# Shaping a nanobody to iron sulfur cluster assembly protein 2

The site on mitochondrial iron sulfur cluster assembly protein 2 poses a mixed chemical problem. Its helices carry acidic and basic side chains among hydrophobic ones, beside largely nonpolar strands. A binder must cover the greasy parts without stranding a charge.

Target sequence: MNANDQDVGTGIVGAPACGDALKFQIRVDDKTGVIKEVKFRAFGCPAAVASSSLATTMIEGKTLEEALKIKNTEIANELNLPPVKLHCSMLAQEAIHAAVDSYLKKHNKAVEDLKK

Starting nanobody: QVKLEESGGGLVQAGGSLRLSCAASGSVDSIRDVGWFRQAPGKEREFVADIPSFNGETYYADSVKGRFTIYRDNYKNTVYLQMNSLKPEDTAVYYCNAAILFELRSYWGQGTQVTVSS

The two are predicted to dock like this:
Amino acid sequence: MNANDQDVGTGIVGAPACGDALKFQIRVDDKTGVIKEVKFRAFGCPAAVASSSLATTMIEGKTLEEALKIKNTEIANELNLPPVKLHCSMLAQEAIHAAVDSYLKKHNKAVEDLKK
Amino acid sequence: QVKLEESGGGLVQAGGSLRLSCAASGSVDSIRDVGWFRQAPGKEREFVADIPSFNGETYYADSVKGRFTIYRDNYKNTVYLQMNSLKPEDTAVYYCNAAILFELRSYWGQGTQVTVSS
């Protein structure tokens, strides 16, 4: 996806201590606020890749508001992540938030405007 | 807690340049990205530019692309907006905004006035 497209949100997040990095991109239907397409790139451990992959399936077809409600615990529980790998699910949650925030900024909004 | 202080605004003639600064203090390690918004009198807030803390991949509103450059000085915890080829329609109060890691919350600066005369 082209990060410069008005209907695309791009989130790039990382955990320098463990070397994990994620890039999420969402394409949104501007009229409905529904996420039509999700792509990711992941660098890091298998748990980070798995968390990212699951996160994409959980938010595709959802509204931006629904996507922001996805929690790392849902991801971690579905994948049965051990405690030492919980940060991978947190990073996936943060990548969703960053991608949604990116899209909202292109539409002159901040993510906090949705919660209110 | 994150505190943002903008500076660098002022009066400039069309075609001129200004550099805005957004100095961050407090829990600066919690910042996910820093961006600029602007609001002209009687108009809604408009996004200008953004720079993420992680890798510095910048994004610009179409109205400023090619004229404005956002960049960061990691040593000073300061984000800059270099504004070139200014137009009267760039006149606004410019606000910096810091989005926070793992929170649905951002912090705003107090704003700095930019006035571009024709």

All structures and outcomes here are computed; none comes from a measurement. Numbering runs sequentially along each chain, not by an antibody scheme. Every replacement is in the binder, and each design is built on and compared with the baseline, the best design so far.

## L104F

What is L104F predicted to do to the interaction?

Result: Nothing notable, so it is not kept. In CDR3, leucine packs against target L68, H97 and K115. Phenylalanine keeps the first two and trades K115 for V111 and L114, apparently an even exchange.

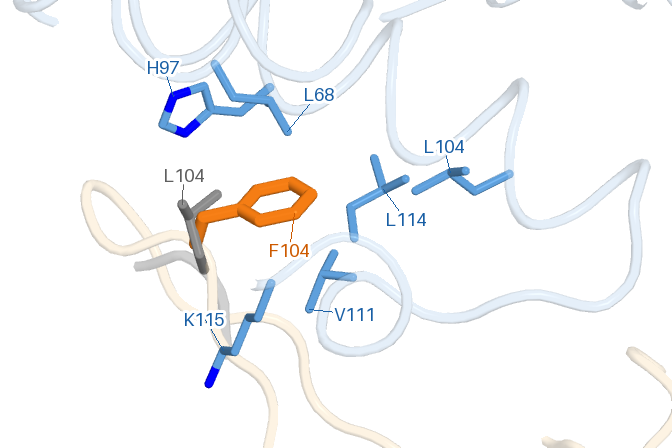
L104F, with the old side chain gray, the new one orange and target residues, including L68, H97 and V111, blue. Here and below, any dashes link polar atoms that lie close in one sampled model; the description keeps to bonds found in a majority of the models.

## F54Y and F102P

Is this pair bad news for predicted binding?

Result: Yes, binding suffers, and no reliable pose emerges. F54 in CDR2 lies on target I12, V13, G14 and A21, where a hydroxyl may be unwelcome. F102 in CDR3 packs on target M90 and E94 and makes a backbone hydrogen bond to E94, which proline could disrupt. Either replacement may be responsible.

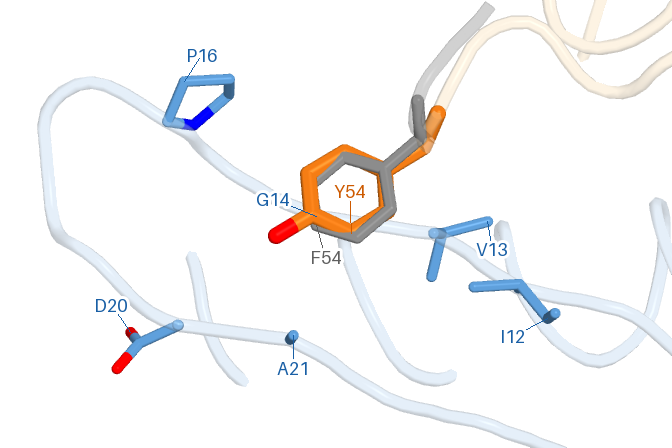
F54Y near target I12, V13, G14 and A21.

## S106L

Does S106L bind more tightly or more loosely in the model?

Result: Far more loosely. S106 in CDR3 hydrogen-bonds to target E112, which a leucine side chain cannot do. That loss may matter, though the variant has no dependable pose to inspect.

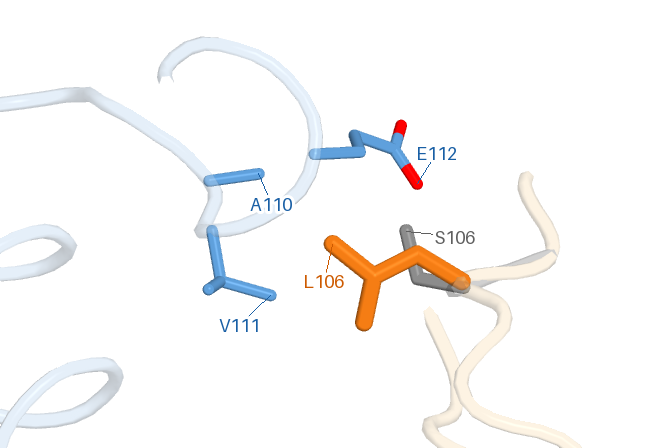
S106L laid onto the baseline's pose, near target V111 and E112.

## P52W and L104F

Is this variant expected to bind worse?

Result: No, better, and it becomes the baseline. P52 in CDR2 has no steady contact, whereas tryptophan reaches target G11, I12 and A98. F104 now lies along target Q93, E94 and H97, and the binder's S106 loses its bond to target E112. Since L104F alone is neutral, the large new ring probably helps, perhaps jointly with F104.

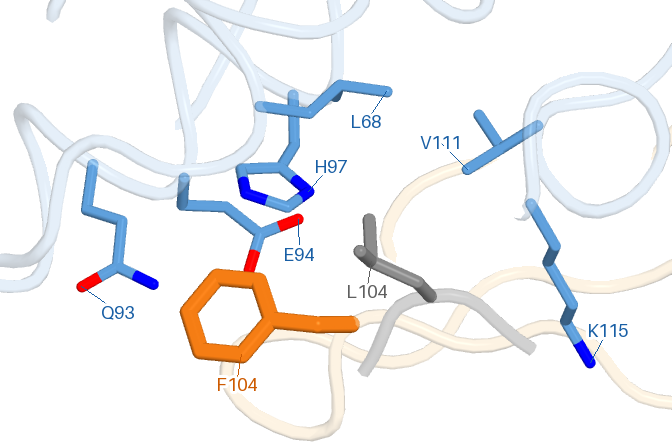
L104F near target Q93, E94 and H97.

## D33Y and F104L

Does this pair improve predicted binding?

Result: No, it is a large regression, without a trustworthy pose. Tyrosine cannot keep the salt bridge from D33 in CDR1 to target K105, and leucine removes the ring beside target H97. Their effects cannot be separated here.

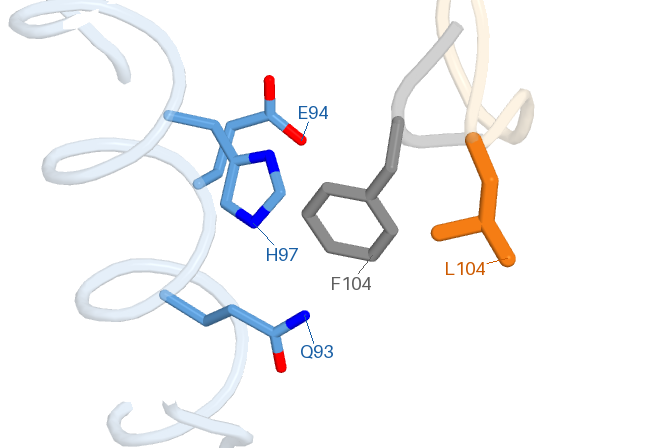
F104L laid onto the baseline's pose, near target Q93, E94 and H97.

## R32Y and F104N

Can this variant out-bind the baseline in the model?

Result: No, it falls far short and finds no convincing pose. R32 in CDR1 forms salt bridges with target E94 and D101. Tyrosine lacks that charge, while asparagine offers less packing surface than F104. Both could hurt.

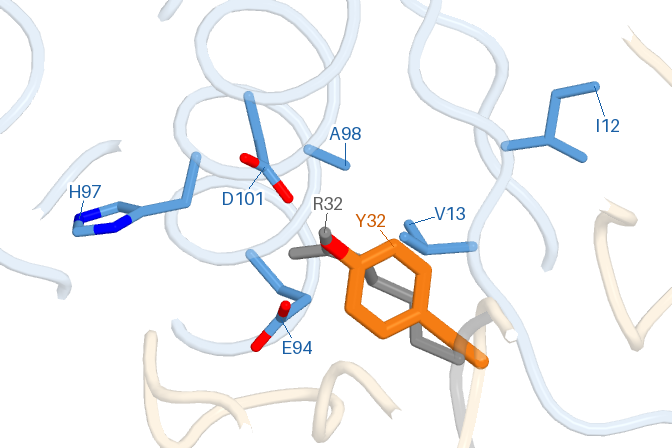
R32Y laid onto the baseline's pose, near target E94, A98 and D101.

## S106L with W52 and F104 present

What is S106L predicted to do on this baseline?

Result: It tightens the interaction and is carried forward. Serine no longer has a steady contact, so there is no bond to sacrifice. Leucine packs on target V111 and E112, and the binder's W108 gains packing and a hydrogen bond with E112. The same replacement can thus fare differently once its surroundings change.

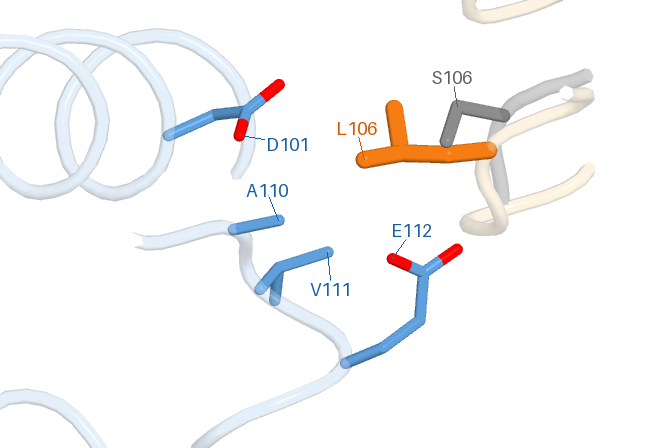
S106L near target A110, V111 and E112.

## D50E and F102W

Do these replacements spell trouble for predicted binding?

Result: Yes, binding drops sharply and the pose is uncertain. D50 in CDR2 forms a salt bridge with target K105, and F102 fits against target M90, L91 and E94. Both replacements keep the chemical class but add size, so either may fit poorly.

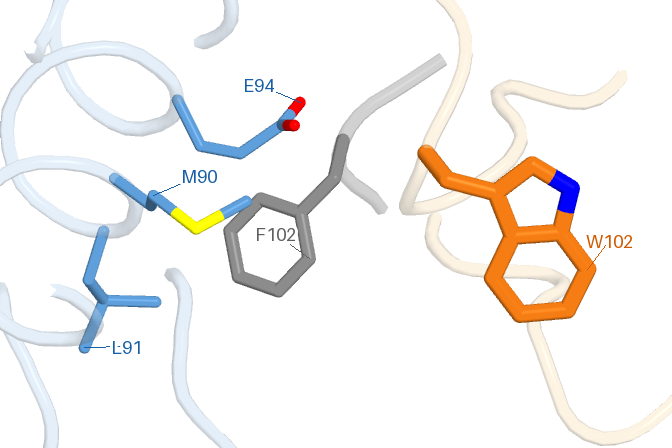
F102W laid onto the baseline's pose, near target M90, L91 and E94.

## D33L

Is modelled binding tighter or looser with D33L?

Result: Much looser, with no reliable pose. Leucine removes a like charge near target D101, but also the salt bridge to target K105. The bridge appears to be worth more than the relief.

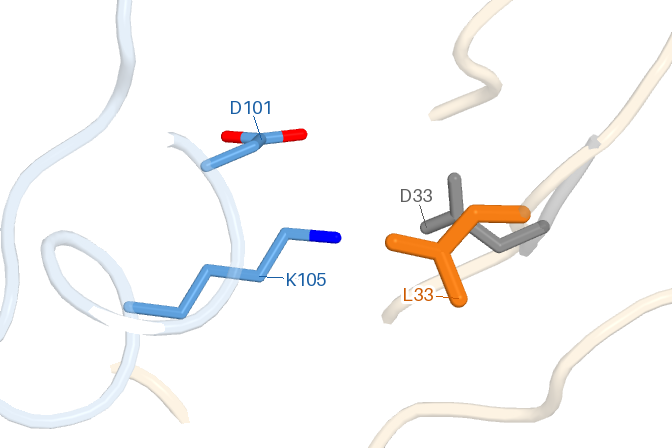
D33L laid onto the baseline's pose, near target D101 and K105.

## F104K

Is F104K predicted to bind worse?

Result: Yes, worse. The ring's packing on target Q93, E94 and H97 disappears, and lysine only grazes target V111 and K115. The binder's L106 and W108 also stop packing on target E112. New CDR2 contacts, including a salt bridge to target K23, apparently fail to compensate.

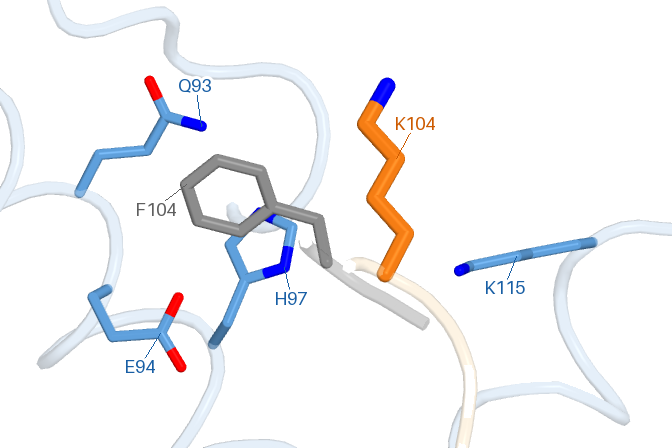
F104K near target Q93, E94, H97 and K115.

## R32Q

Is R32Q an improvement in predicted binding?

Result: No, a large regression, leaving the pose in doubt. Glutamine is polar but neutral, so it cannot form arginine's salt bridges with target E94 and D101. This single replacement suggests that the charge, arginine's reach, or both are needed.

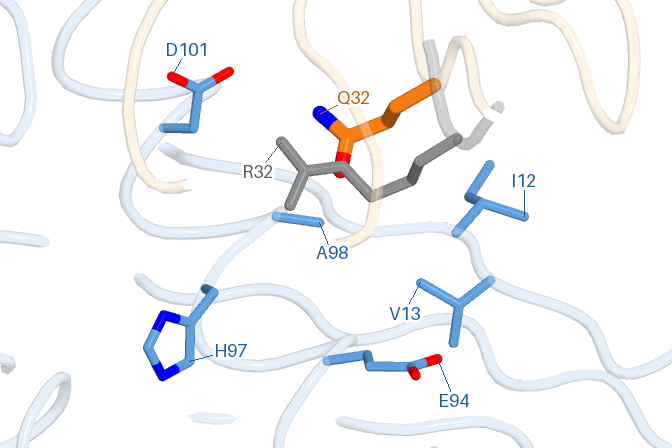
R32Q near target E94, A98 and D101.

## D50W

Can D50W beat the baseline's computed binding?

Result: No, it falls far short, with no settled pose. A bulky neutral ring displaces one of the two aspartates paired with target K105. Lost attraction and crowding are both plausible causes.

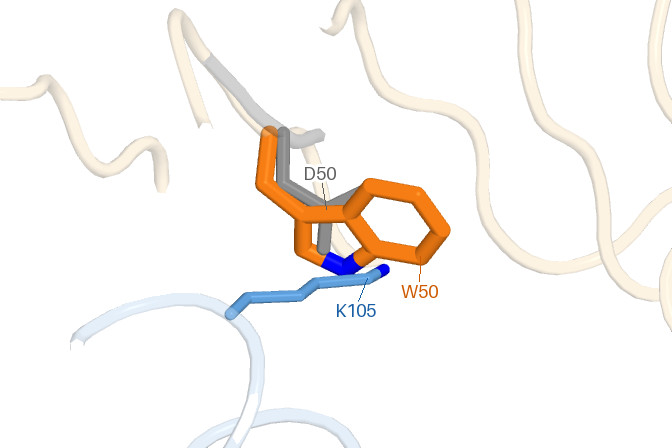
D50W laid onto the baseline's pose, near target K105.

## E103H

How is E103H expected to affect the interaction?

Result: It tightens it, and joins the baseline. Both side chains at this CDR3 position merely brush target E94. Removing a negative charge near that acid may ease repulsion, and the binder's D33 is no longer close to target D101. Direct contacts explain little here.

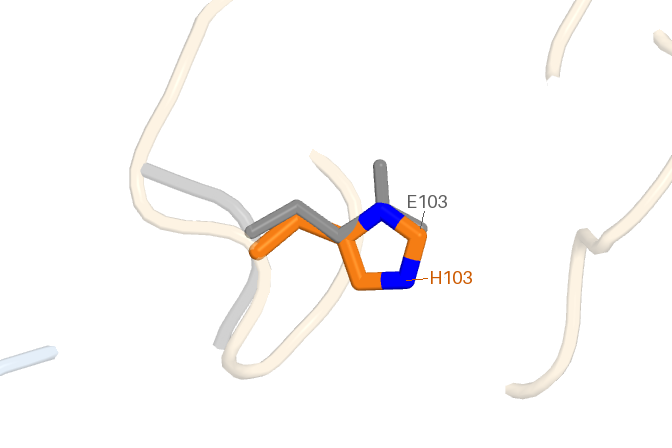
E103H, with no target residue close enough to be drawn.

## E57F and N97G

Is this pair bad news for modelled binding?

Result: No, it is neutral, and neither is kept. E57 in CDR2 packs on target I12, and N97 in CDR3 grazes target K105. Neither new residue makes a steady contact, so those contacts seem dispensable.

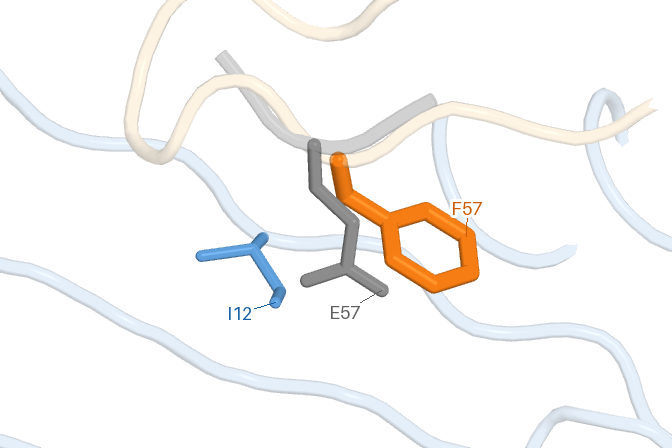
E57F near target I12.

## V34M and Y59N

Does this variant bind more tightly or more loosely in the prediction?

Result: More tightly, and both replacements are carried forward. Position 34 in CDR1 has no steady target contact before or after, while Y59N in CDR2 gives up packing on target K106. The contacts do not explain the gain, and neither replacement can be credited alone.

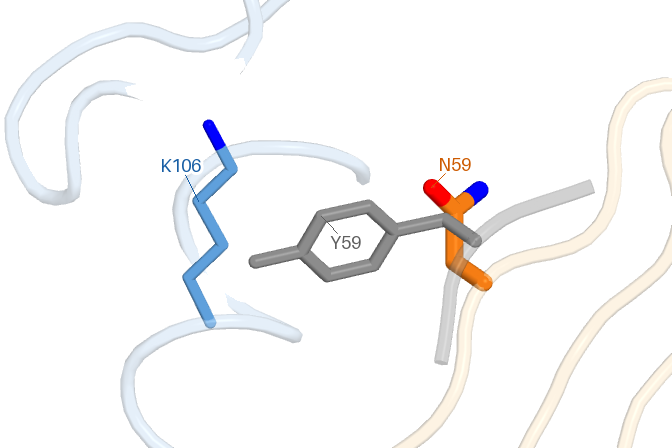
Y59N near target K106.

## I100R

Is I100R expected to weaken binding?

Result: Yes, greatly. Like isoleucine, arginine at this CDR3 position hardly reaches target E94, and no salt bridge forms. The contacts leave the loss unexplained; isoleucine may help support the loop.

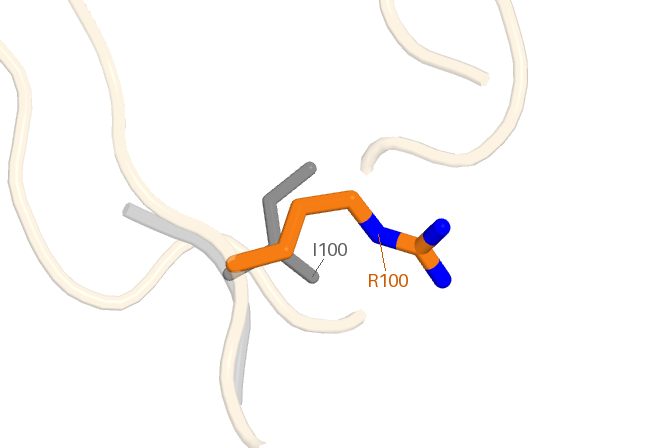
I100R, with no target residue close enough to be drawn.

## W52L and F104L

Do two leucines improve computed binding?

Result: No, they are a regression. L52 loses tryptophan's packing on target A98 and only skims target I12, while L104 still covers target Q93, E94 and H97. That points toward position 52, without isolating it.

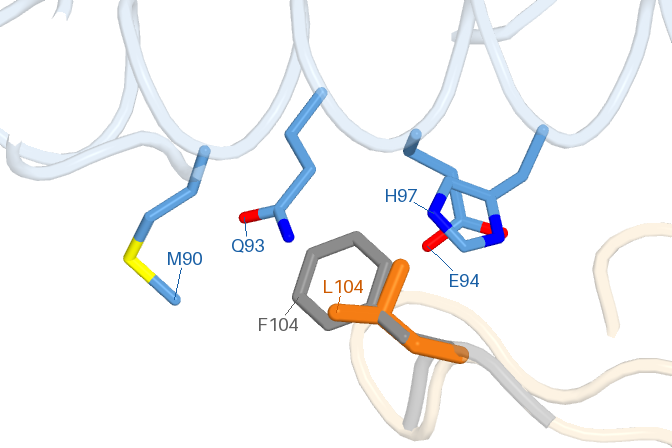
F104L near target Q93, E94 and H97.

## F54I and F104I

Can this variant outdo the baseline's predicted binding?

Result: No, it falls far short. I54 keeps target I12 and gains V13 but loses G14 and A21. I104 makes no steady contact, and the binder's R32 loses its salt bridge to target E94. Branched side chains seem to be poor substitutes for one or both flat rings.

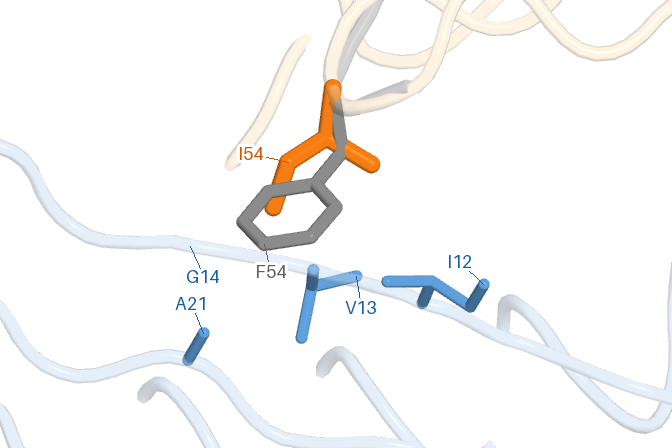
F54I near target I12, V13, G14 and A21.

## D50Y and F102Y

What are two tyrosines predicted to do to the interaction?

Result: They loosen it greatly, and no credible pose remains. Y50 cannot form a salt bridge with target K105, and Y102 would bring a hydroxyl toward nonpolar target M90 and L91. Either could account for the loss.

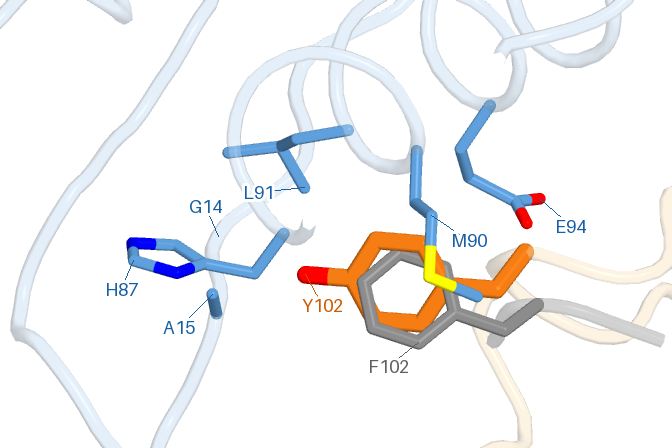
F102Y laid onto the baseline's pose, near target M90, L91 and E94.

## What this target wants

The best design carries V34M, P52W, Y59N, E103H, L104F and S106L. It has a confidently modelled interface and is predicted to bind far better than the starting nanobody.

Its sequence: QVKLEESGGGLVQAGGSLRLSCAASGSVDSIRDMGWFRQAPGKEREFVADIWSFNGETNYADSVKGRFTIYRDNYKNTVYLQMNSLKPEDTAVYYCNAAILFHFRLYWGQGTQVTVSS

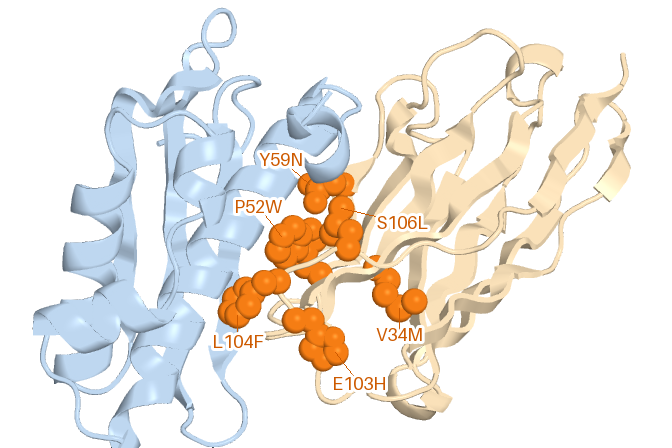
The final complex, with the target pale blue, the binder pale orange and side chains that differ from the start as orange spheres.

The predictions favor matched charges along the target's helix: binder R32 against target E94 and D101, and binder D33 and D50 against target K105. The binder's framework adds F37 and F47 on target K105, R45 on target D113 and W108 on target E112.

Around those charges, they favor aromatic packing: binder W52 on target A98, F54 on target I12, G14 and A21, F102 on target M90 and L91, and F104 on target Q93, E94 and H97. The evidence for F54 and F102 comes only from paired replacements. Leucine suits binder position 106, beside target V111, once serine's hydrogen bond is gone, and histidine is preferred to glutamate at 103.

They disfavor neutralizing binder positions 32, 33 or 50, and placing arginine at 100 or lysine at 104.